# Side-chain swaps in a minibinder against a Hit-family phosphohydrolase

The target is a promiscuous Hit-family phosphohydrolase, an adenosine phosphoramidase: MSDCIFCKIIDGDIPCAKVYEDEHVLAFLDISQVTKGHTLVIPKIHKENIYDMTPEVSNHYFQAIPKIARAIKQEFEPIGLNLLNNNGEKAGQSVFHYHMHIIPRYGKGDGFGAVWKSHQDQYTSEDLKDISSAIHTRLTSS

The starting binder is an 87-residue helical miniprotein: KLSRREALRLLLEMYLKEDLEHKYFYEGDGSDPDEDDRKFREEMARAREEIDKVLDEVDEEKIDNMSDAEFLLYVREQEQKIMEKIQ

Computed backbone of the complex, before any changes:
Amino acid sequence: MSDCIFCKIIDGDIPCAKVYEDEHVLAFLDISQVTKGHTLVIPKIHKENIYDMTPEVSNHYFQAIPKIARAIKQEFEPIGLNLLNNNGEKAGQSVFHYHMHIIPRYGKGDGFGAVWKSHQDQYTSEDLKDISSAIHTRLTSS
Amino acid sequence: KLSRREALRLLLEMYLKEDLEHKYFYEGDGSDPDEDDRKFREEMARAREEIDKVLDEVDEEKIDNMSDAEFLLYVREQEQKIMEKIQ
């Protein structure tokens, strides 16, 4: 039994505007259409976020994304495209079922924006080496 | 199996949360993140109140008889109306 709205959409209990489906992946329109063609891509197996994604699930899942993106590009001729995956409530994840937003871009003011502020002046070259090494160490330890 | 009334609640909550996250966490310049978080929480609370009103007033027979396409359009229309009221 699942309380996940995306699992209910996969099962057919809640309708969606389907874009693509295979054994591993379902893609459907986000009804908000932040930009025209705004699409959600979800794995059919429930994984909460990026930290739960296994290599096998990730391989099947991501193979679908370029195909969908090319179809969107061919149909709507956007000038660019963003892939947005939010992991965690504080990063803007609204449904705790791993999903990718495909957001076609049509220029400044099209409905999507990301704001970031550079903090490079707070970091020396030694700081960057330390940060890099710390992450590397986590990847090489069991 | 979910009724369409239950689906309407879940879809509205999901999409209104998405709308407000976009407004405050992606379109904003981040100059005052505590104010953005406060506004997000305040508007989300008002959105939930408006969802309750929609659910209290909805003609369940009408939405149960809609096609899937008509139902999704109805959800989008209610989402838009709620966003206009809480802004």

The binder's first helix lies across a hydrophobic patch formed by target Ile5, Phe6, Ile14 and Val95, then runs past a more polar target loop bearing Glu89, Lys90, Gly92 and Ser94. Its second helix approaches that same loop, while its fourth covers target Pro15, Cys16, Ala17 and Ile31.

Every structure and binding effect here is computed rather than measured. Each mutant is built on, and compared with, the best design so far, which we call the parent.

## Lys17Leu and Leu72Phe

Binder Lys17, in helix 1, forms a salt bridge with target Glu89 and rests against Ser94. Binder Leu72, in helix 4, covers target Pro15, Cys16 and Ala17. In predicted binding, the two swaps make this mutant inferior to the parent, and both are dropped.

Leu17 still meets Ser94 but cannot pair with Glu89, and Phe72 leaves its old patch for target Ile31. Either change could be responsible.

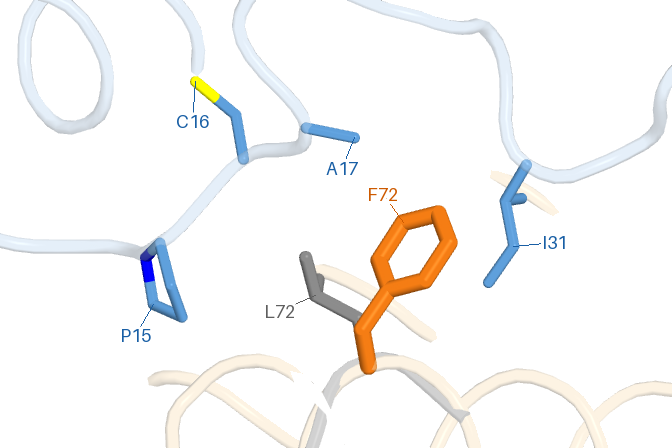
Leu72Phe, with the old side chain in gray, the new one in orange, and target Pro15, Cys16, Ala17 and Ile31 in blue. In every panel, a dashed line is a polar contact in that particular model; only those that persist from model to model count as bonds in the text.

## Arg76Asn

Binder Arg76, in helix 4, only grazes target Ile31. The computed affinity with asparagine exceeds the parent's, so this mutant becomes the new parent.

Asn76 settles against Ile31 and hydrogen-bonds to its backbone. A short amide probably suits this nearby backbone better than a long, flexible arginine does.

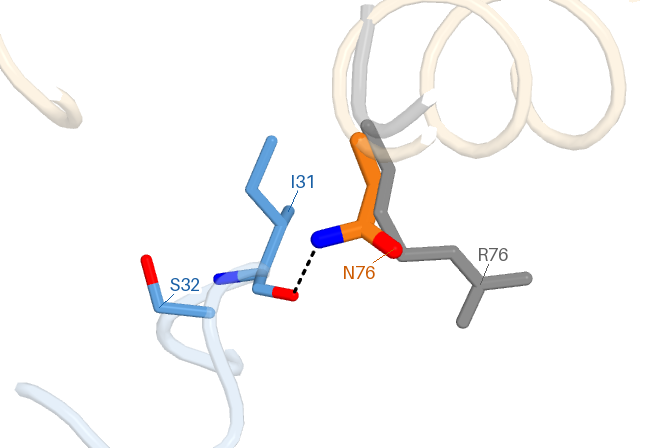
Arg76Asn beside target Ile31 and Ser32.

## Leu2Val and Glu79Lys

Leu2, in the binder's N-terminal loop, contacts target Lys8 and Ile14, while binder Glu79, in helix 4, hydrogen-bonds to target Ser32. Modelled binding improves with the pair, and both swaps are kept.

Val2 touches target Asp13 and Ile14, and binder Ala7 now reaches Ile14 too. Lys79 keeps the bond to Ser32, although binder Asn76 loses its backbone bond. A closer fit around Ile14 or the charge reversal might help, but this mutant cannot separate them.

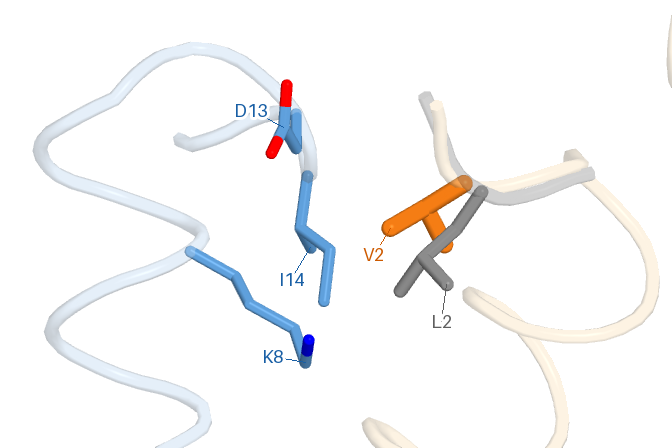
Leu2Val with target Lys8, Asp13 and Ile14.

## Glu77Gln

Binder Glu77 sits in helix 4 with no lasting contact to the target. Glutamine leaves the mutant on par with the parent in predicted binding, and the parent stays.

Gln77 finds no partner either, so this charge presumably lies too far from the interface to matter.

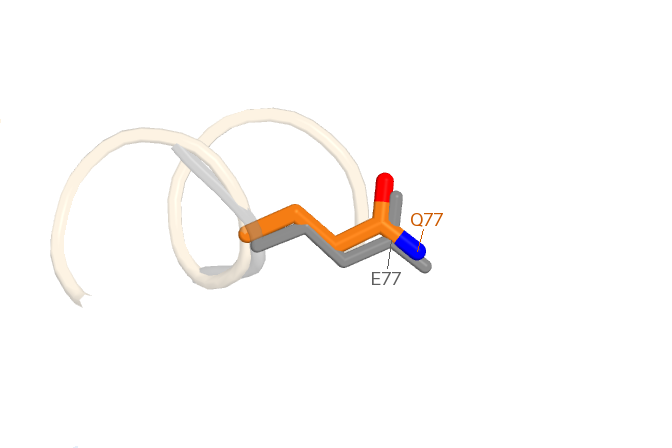
Glu77Gln, with no target residue near enough to show.

## Lys17Ser and Lys79Glu

In this parent, binder Lys17 leans on target Ser94, and binder Lys79 hydrogen-bonds to target Ser32. The double mutant's expected affinity trails the parent's, so neither swap is kept.

Ser17 hydrogen-bonds to Ser94, and Glu79 retains Ser32. Binder Tyr26 and Asn76 gain hydrogen bonds to the target, while binder Glu18 loses its bond to Ser32. These contacts do not readily explain the decline. Lysine at 79 is on the better side of both comparisons involving it, which is suggestive, but it has not been changed alone.

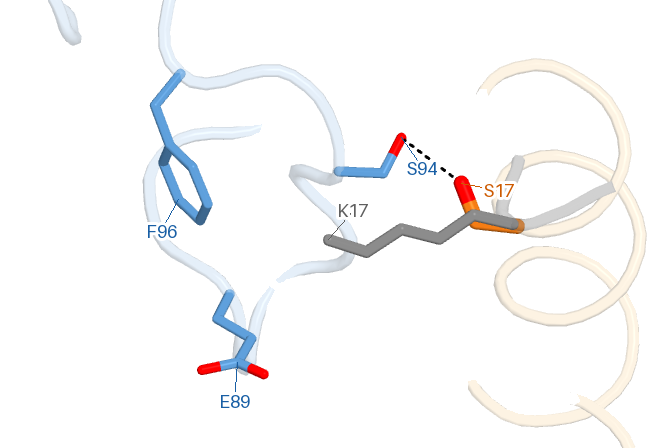
Lys17Ser near target Glu89, Ser94 and Phe96.

## Met14Asp

Binder Met14 extends from helix 1 into the cluster of target Ile5, Phe6 and Val95. Predicted binding worsens sharply with aspartate, and the swap is discarded.

Asp14 reaches only Ile5. Its neighbours suffer too: binder Leu10, Tyr15 and Glu18 lose their contacts with target Ile5, Asp30 and Ser32, respectively. A short carboxylate likely leaves the greasy patch underfilled and pays heavily for shedding its water.

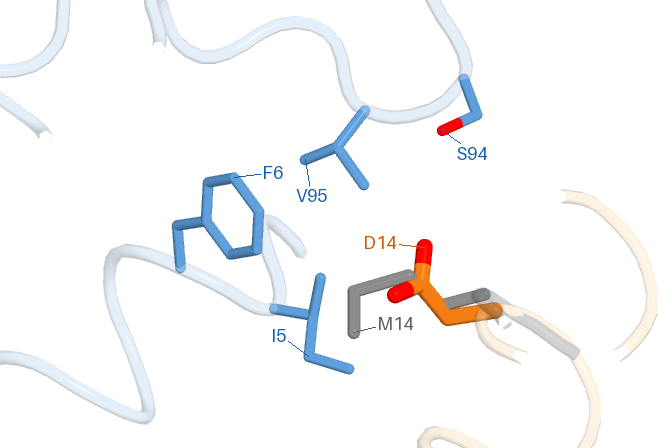
Met14Asp among target Ile5, Phe6, Ser94 and Val95.

## Glu27Asp

Binder Glu27, late in helix 1, brushes target Gly113 and Val115. With aspartate, the mutant is modelled to bind on par with the parent, which is retained.

Asp27 makes the same glancing contact, so shortening the acid apparently gives up little.

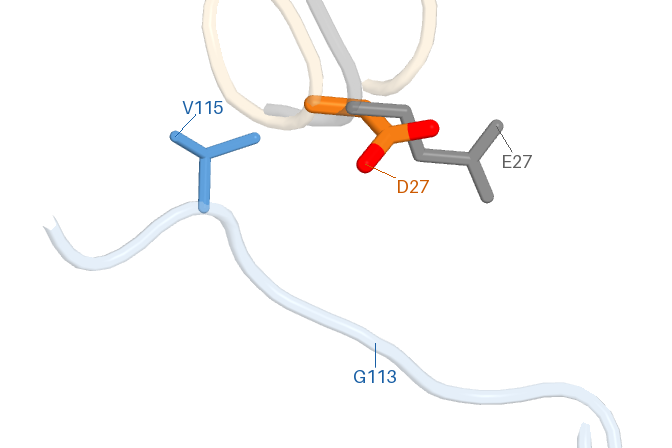
Glu27Asp next to target Gly113 and Val115.

## Tyr26Ile

Binder Tyr26, in helix 1, lays its ring against target Leu84, Phe112 and Ala114. The affinity predicted for isoleucine surpasses the parent's, and the swap is carried forward.

Ile26 keeps only Ala114, but binder His22 gains a hydrogen bond to the backbone of target Gly113, and binder Glu18 trades target Ser32 for His101. Binder Glu21 loses a backbone bond to target Ser94, and binder Arg41 no longer crowds the like charge of target Lys90. The smaller side chain may let the helix seat more comfortably.

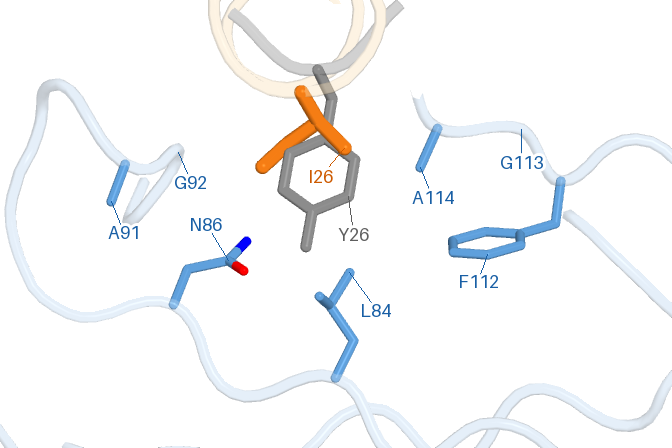
Tyr26Ile amid target residues including Leu84, Gly92, Phe112, Gly113 and Ala114.

## His22Gln

Binder His22, in helix 1, lies against target Phe112 and bonds to the Gly113 backbone. Computed binding weakens with glutamine, so histidine stays.

Gln22 makes no persistent contact. Binder Glu18 also lets go of target His101, and binder Ile26 shifts from target Ala114 to Ala91. The imidazole probably combines a flat packing face with a well-aimed hydrogen bond in a way the flexible amide cannot.

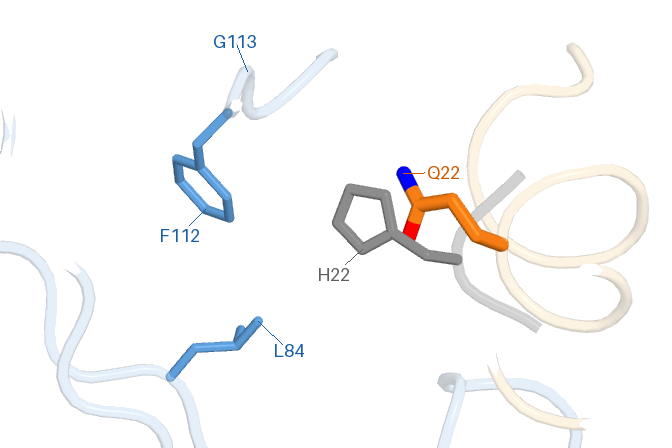
His22Gln with target Leu84, Phe112 and Gly113.

## Lys17Thr

Binder Lys17 now pairs with target Glu89 and both touches Ser94 and bonds to its backbone. Threonine gives a mutant comparable to the parent in predicted binding, and it is not adopted.

Thr17 keeps only the packing against Ser94. Binder Arg41 takes up a salt bridge with Glu89, though close to target Lys90, and may compensate. Lysine thus looks dispensable here, which cautions against blaming its loss for the earlier double mutants.

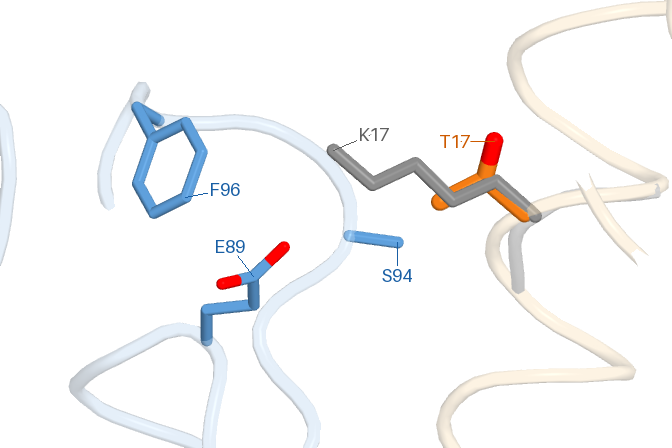
Lys17Thr near target Glu89, Ser94 and Phe96.

## Phe71Val

Binder Phe71, in helix 4, sits against target Pro15. Modelled affinity with valine falls short of the parent's, and phenylalanine is retained.

Val71 still touches Pro15, while binder Ala7 loses target Ile14, and contacts gained elsewhere do not make up the difference. Aromatic rings stack well on proline, and valine likely covers it less fully.

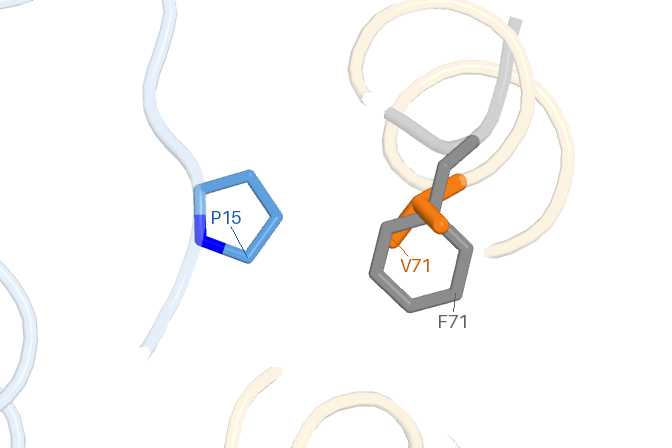
Phe71Val against target Pro15.

## Glu27Ala

Binder Glu27 still skims target Gly113 and Val115. Binding is predicted to hold with alanine, and the parent is unchanged.

Ala27 is just as peripheral. Together with the aspartate mutant, this suggests that neither length nor negative charge matters much here.

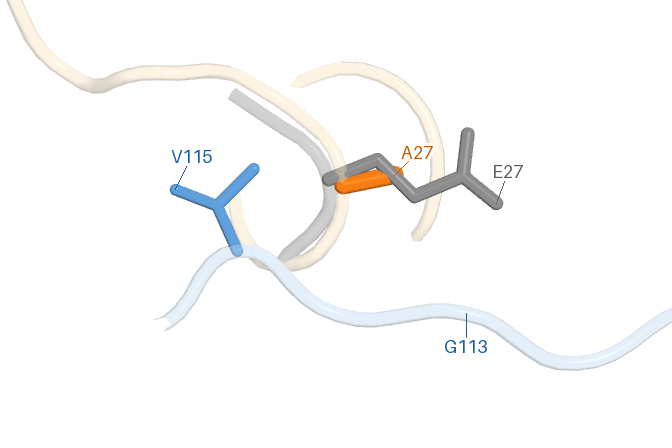
Glu27Ala next to target Gly113 and Val115.

## Glu21Ala

Binder Glu21, in helix 1, contacts target Gly92 and Ser94 and lies close to target Glu89. Alanine makes the mutant superior to the parent in computed binding, so it takes the parent's place.

Ala21 keeps the Gly92 contact, binder Ile26 joins it there, and binder Arg41 forms a salt bridge with Glu89 despite approaching target Lys90. The likeliest reason is relief of repulsion between the two glutamates, perhaps helped by a methyl group's easy fit against glycine.

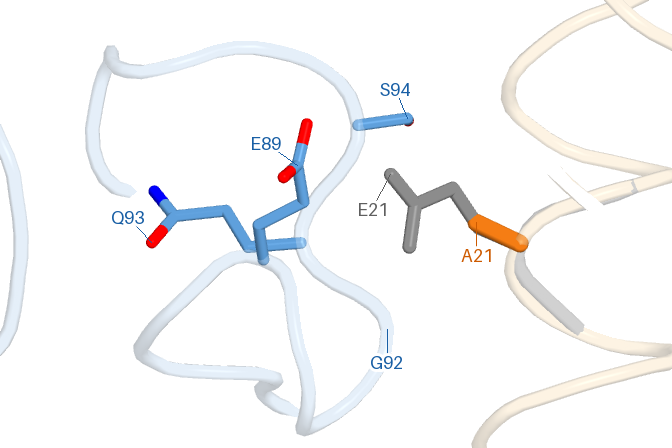
Glu21Ala facing target Glu89, Gly92, Gln93 and Ser94.

## Ala7Leu

Binder Ala7, early in helix 1, touches target Ile14. The expected affinity with leucine is below the parent's, and alanine stays.

Leu7 also meets Ile14, but binder Val2 loses target Asp13 and Ile14, and binder Leu10 loses target Ile5. The added bulk seems to wedge its neighbours off the surface.

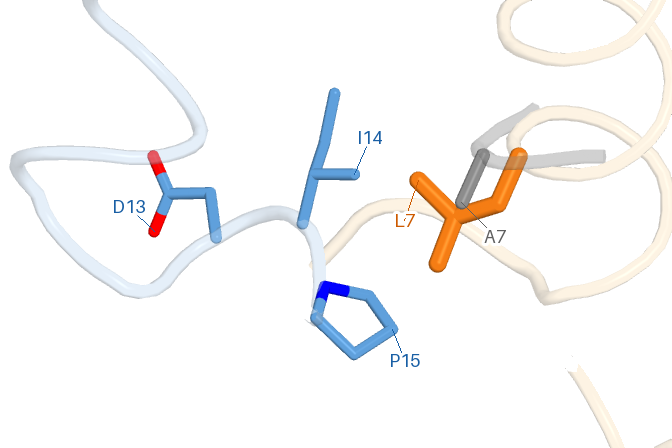
Ala7Leu beside target Asp13, Ile14 and Pro15.

## Phe40Tyr

Binder Phe40, in helix 2, makes only marginal contact with target Glu89. Modelled binding is about the same with tyrosine, so the swap is left behind.

Tyr40 stays at the fringe. Binder Lys17 loses its salt bridge to Glu89 and its backbone bond to target Ser94, another hint that these links contribute little.

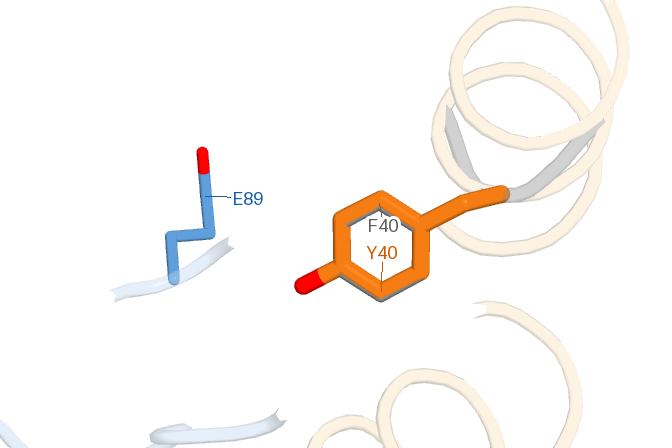
Phe40Tyr near target Glu89.

## Asp19Asn

Binder Asp19, in helix 1, just reaches target Ser32. Asparagine leaves the mutant level with the parent in predicted binding, and the parent stands.

Asn19 has no stable contact, while binder Asn76 regains its bond to the backbone of target Ile31 without evident benefit. Position 19 appears to bear little of the load.

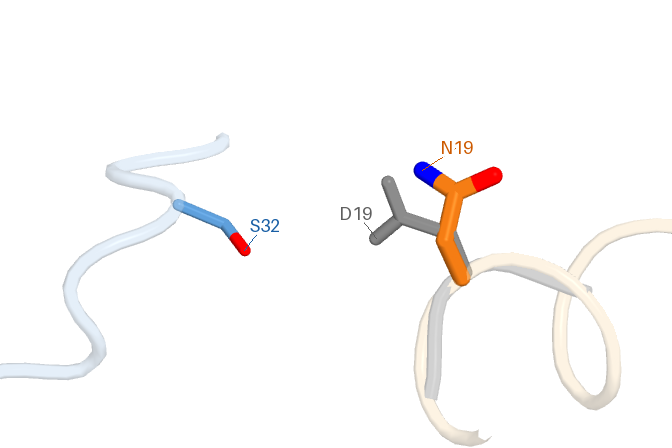
Asp19Asn near target Ser32.

## Ile26Trp

Binder Ile26 rests on target Gly92 and Ala114. The computed affinity with tryptophan trails the parent's, so isoleucine remains.

Trp26 spreads over target Leu84, Phe112, Gly113 and Ala114, but binder His22 loses both its contact with Phe112 and its bond to Gly113. That bond is also missing with tyrosine at 26, so large rings here probably compete with the histidine.

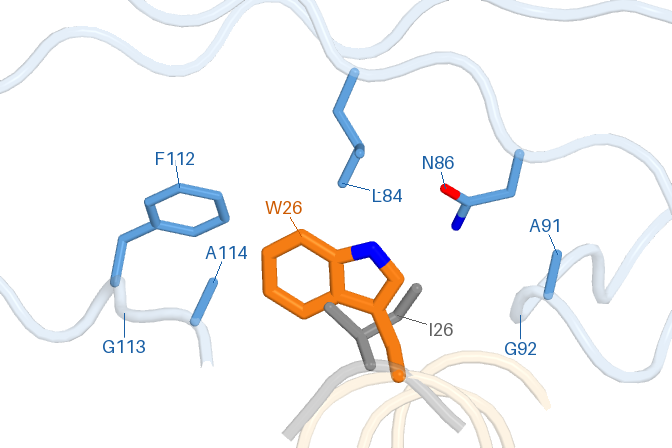
Ile26Trp amid target residues including Leu84, Gly92, Phe112, Gly113 and Ala114.

## The resulting design

The best design carries Leu2Val, Glu21Ala, Tyr26Ile, Arg76Asn and Glu79Lys: KVSRREALRLLLEMYLKEDLAHKYFIEGDGSDPDEDDRKFREEMARAREEIDKVLDEVDEEKIDNMSDAEFLLYVNEQKQKIMEKIQ

It is predicted to bind far better than the starting binder, and its interface is modelled with confidence.

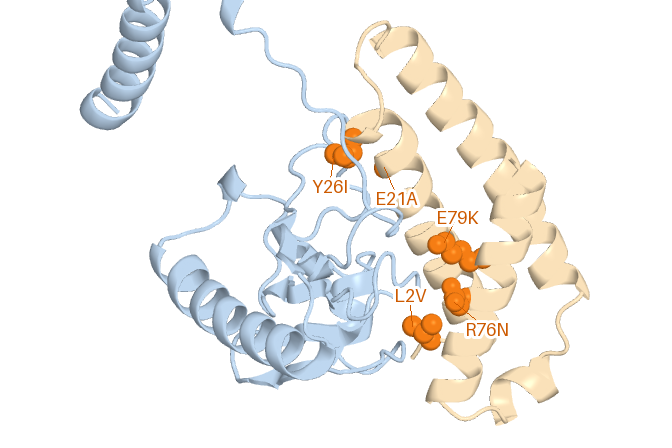
The whole final complex, with the target in pale blue, the binder in pale orange, and side chains that differ from the start as orange spheres.

## What this target wants

The predictions favor a hydrophobic face on binder helix 1, with Leu10, Leu11 and Met14 covering target Ile5, Phe6, Ile14 and Val95. An acid at binder position 14 is the costliest change tried. Nearby, position 7 does better as a small alanine than as leucine.

Further along that helix, they favor a small, uncharged residue at 21 beside target Glu89, histidine at 22 against target Phe112 and Gly113, and a compact aliphatic residue at 26 that leaves the histidine room. On helix 4, they prefer an aromatic ring at 71 over target Pro15 and a short amide at 76 beside target Ile31. Binder Val2, Leu72 and Lys79 are reasonable choices, though supported only by paired swaps.

Binder positions 19, 27, 40 and 77 tolerate the changes tried, and 17 accepts threonine. What the models advise against is charge in the hydrophobic patch, an acid facing target Glu89, and bulk that displaces a neighbour from the target.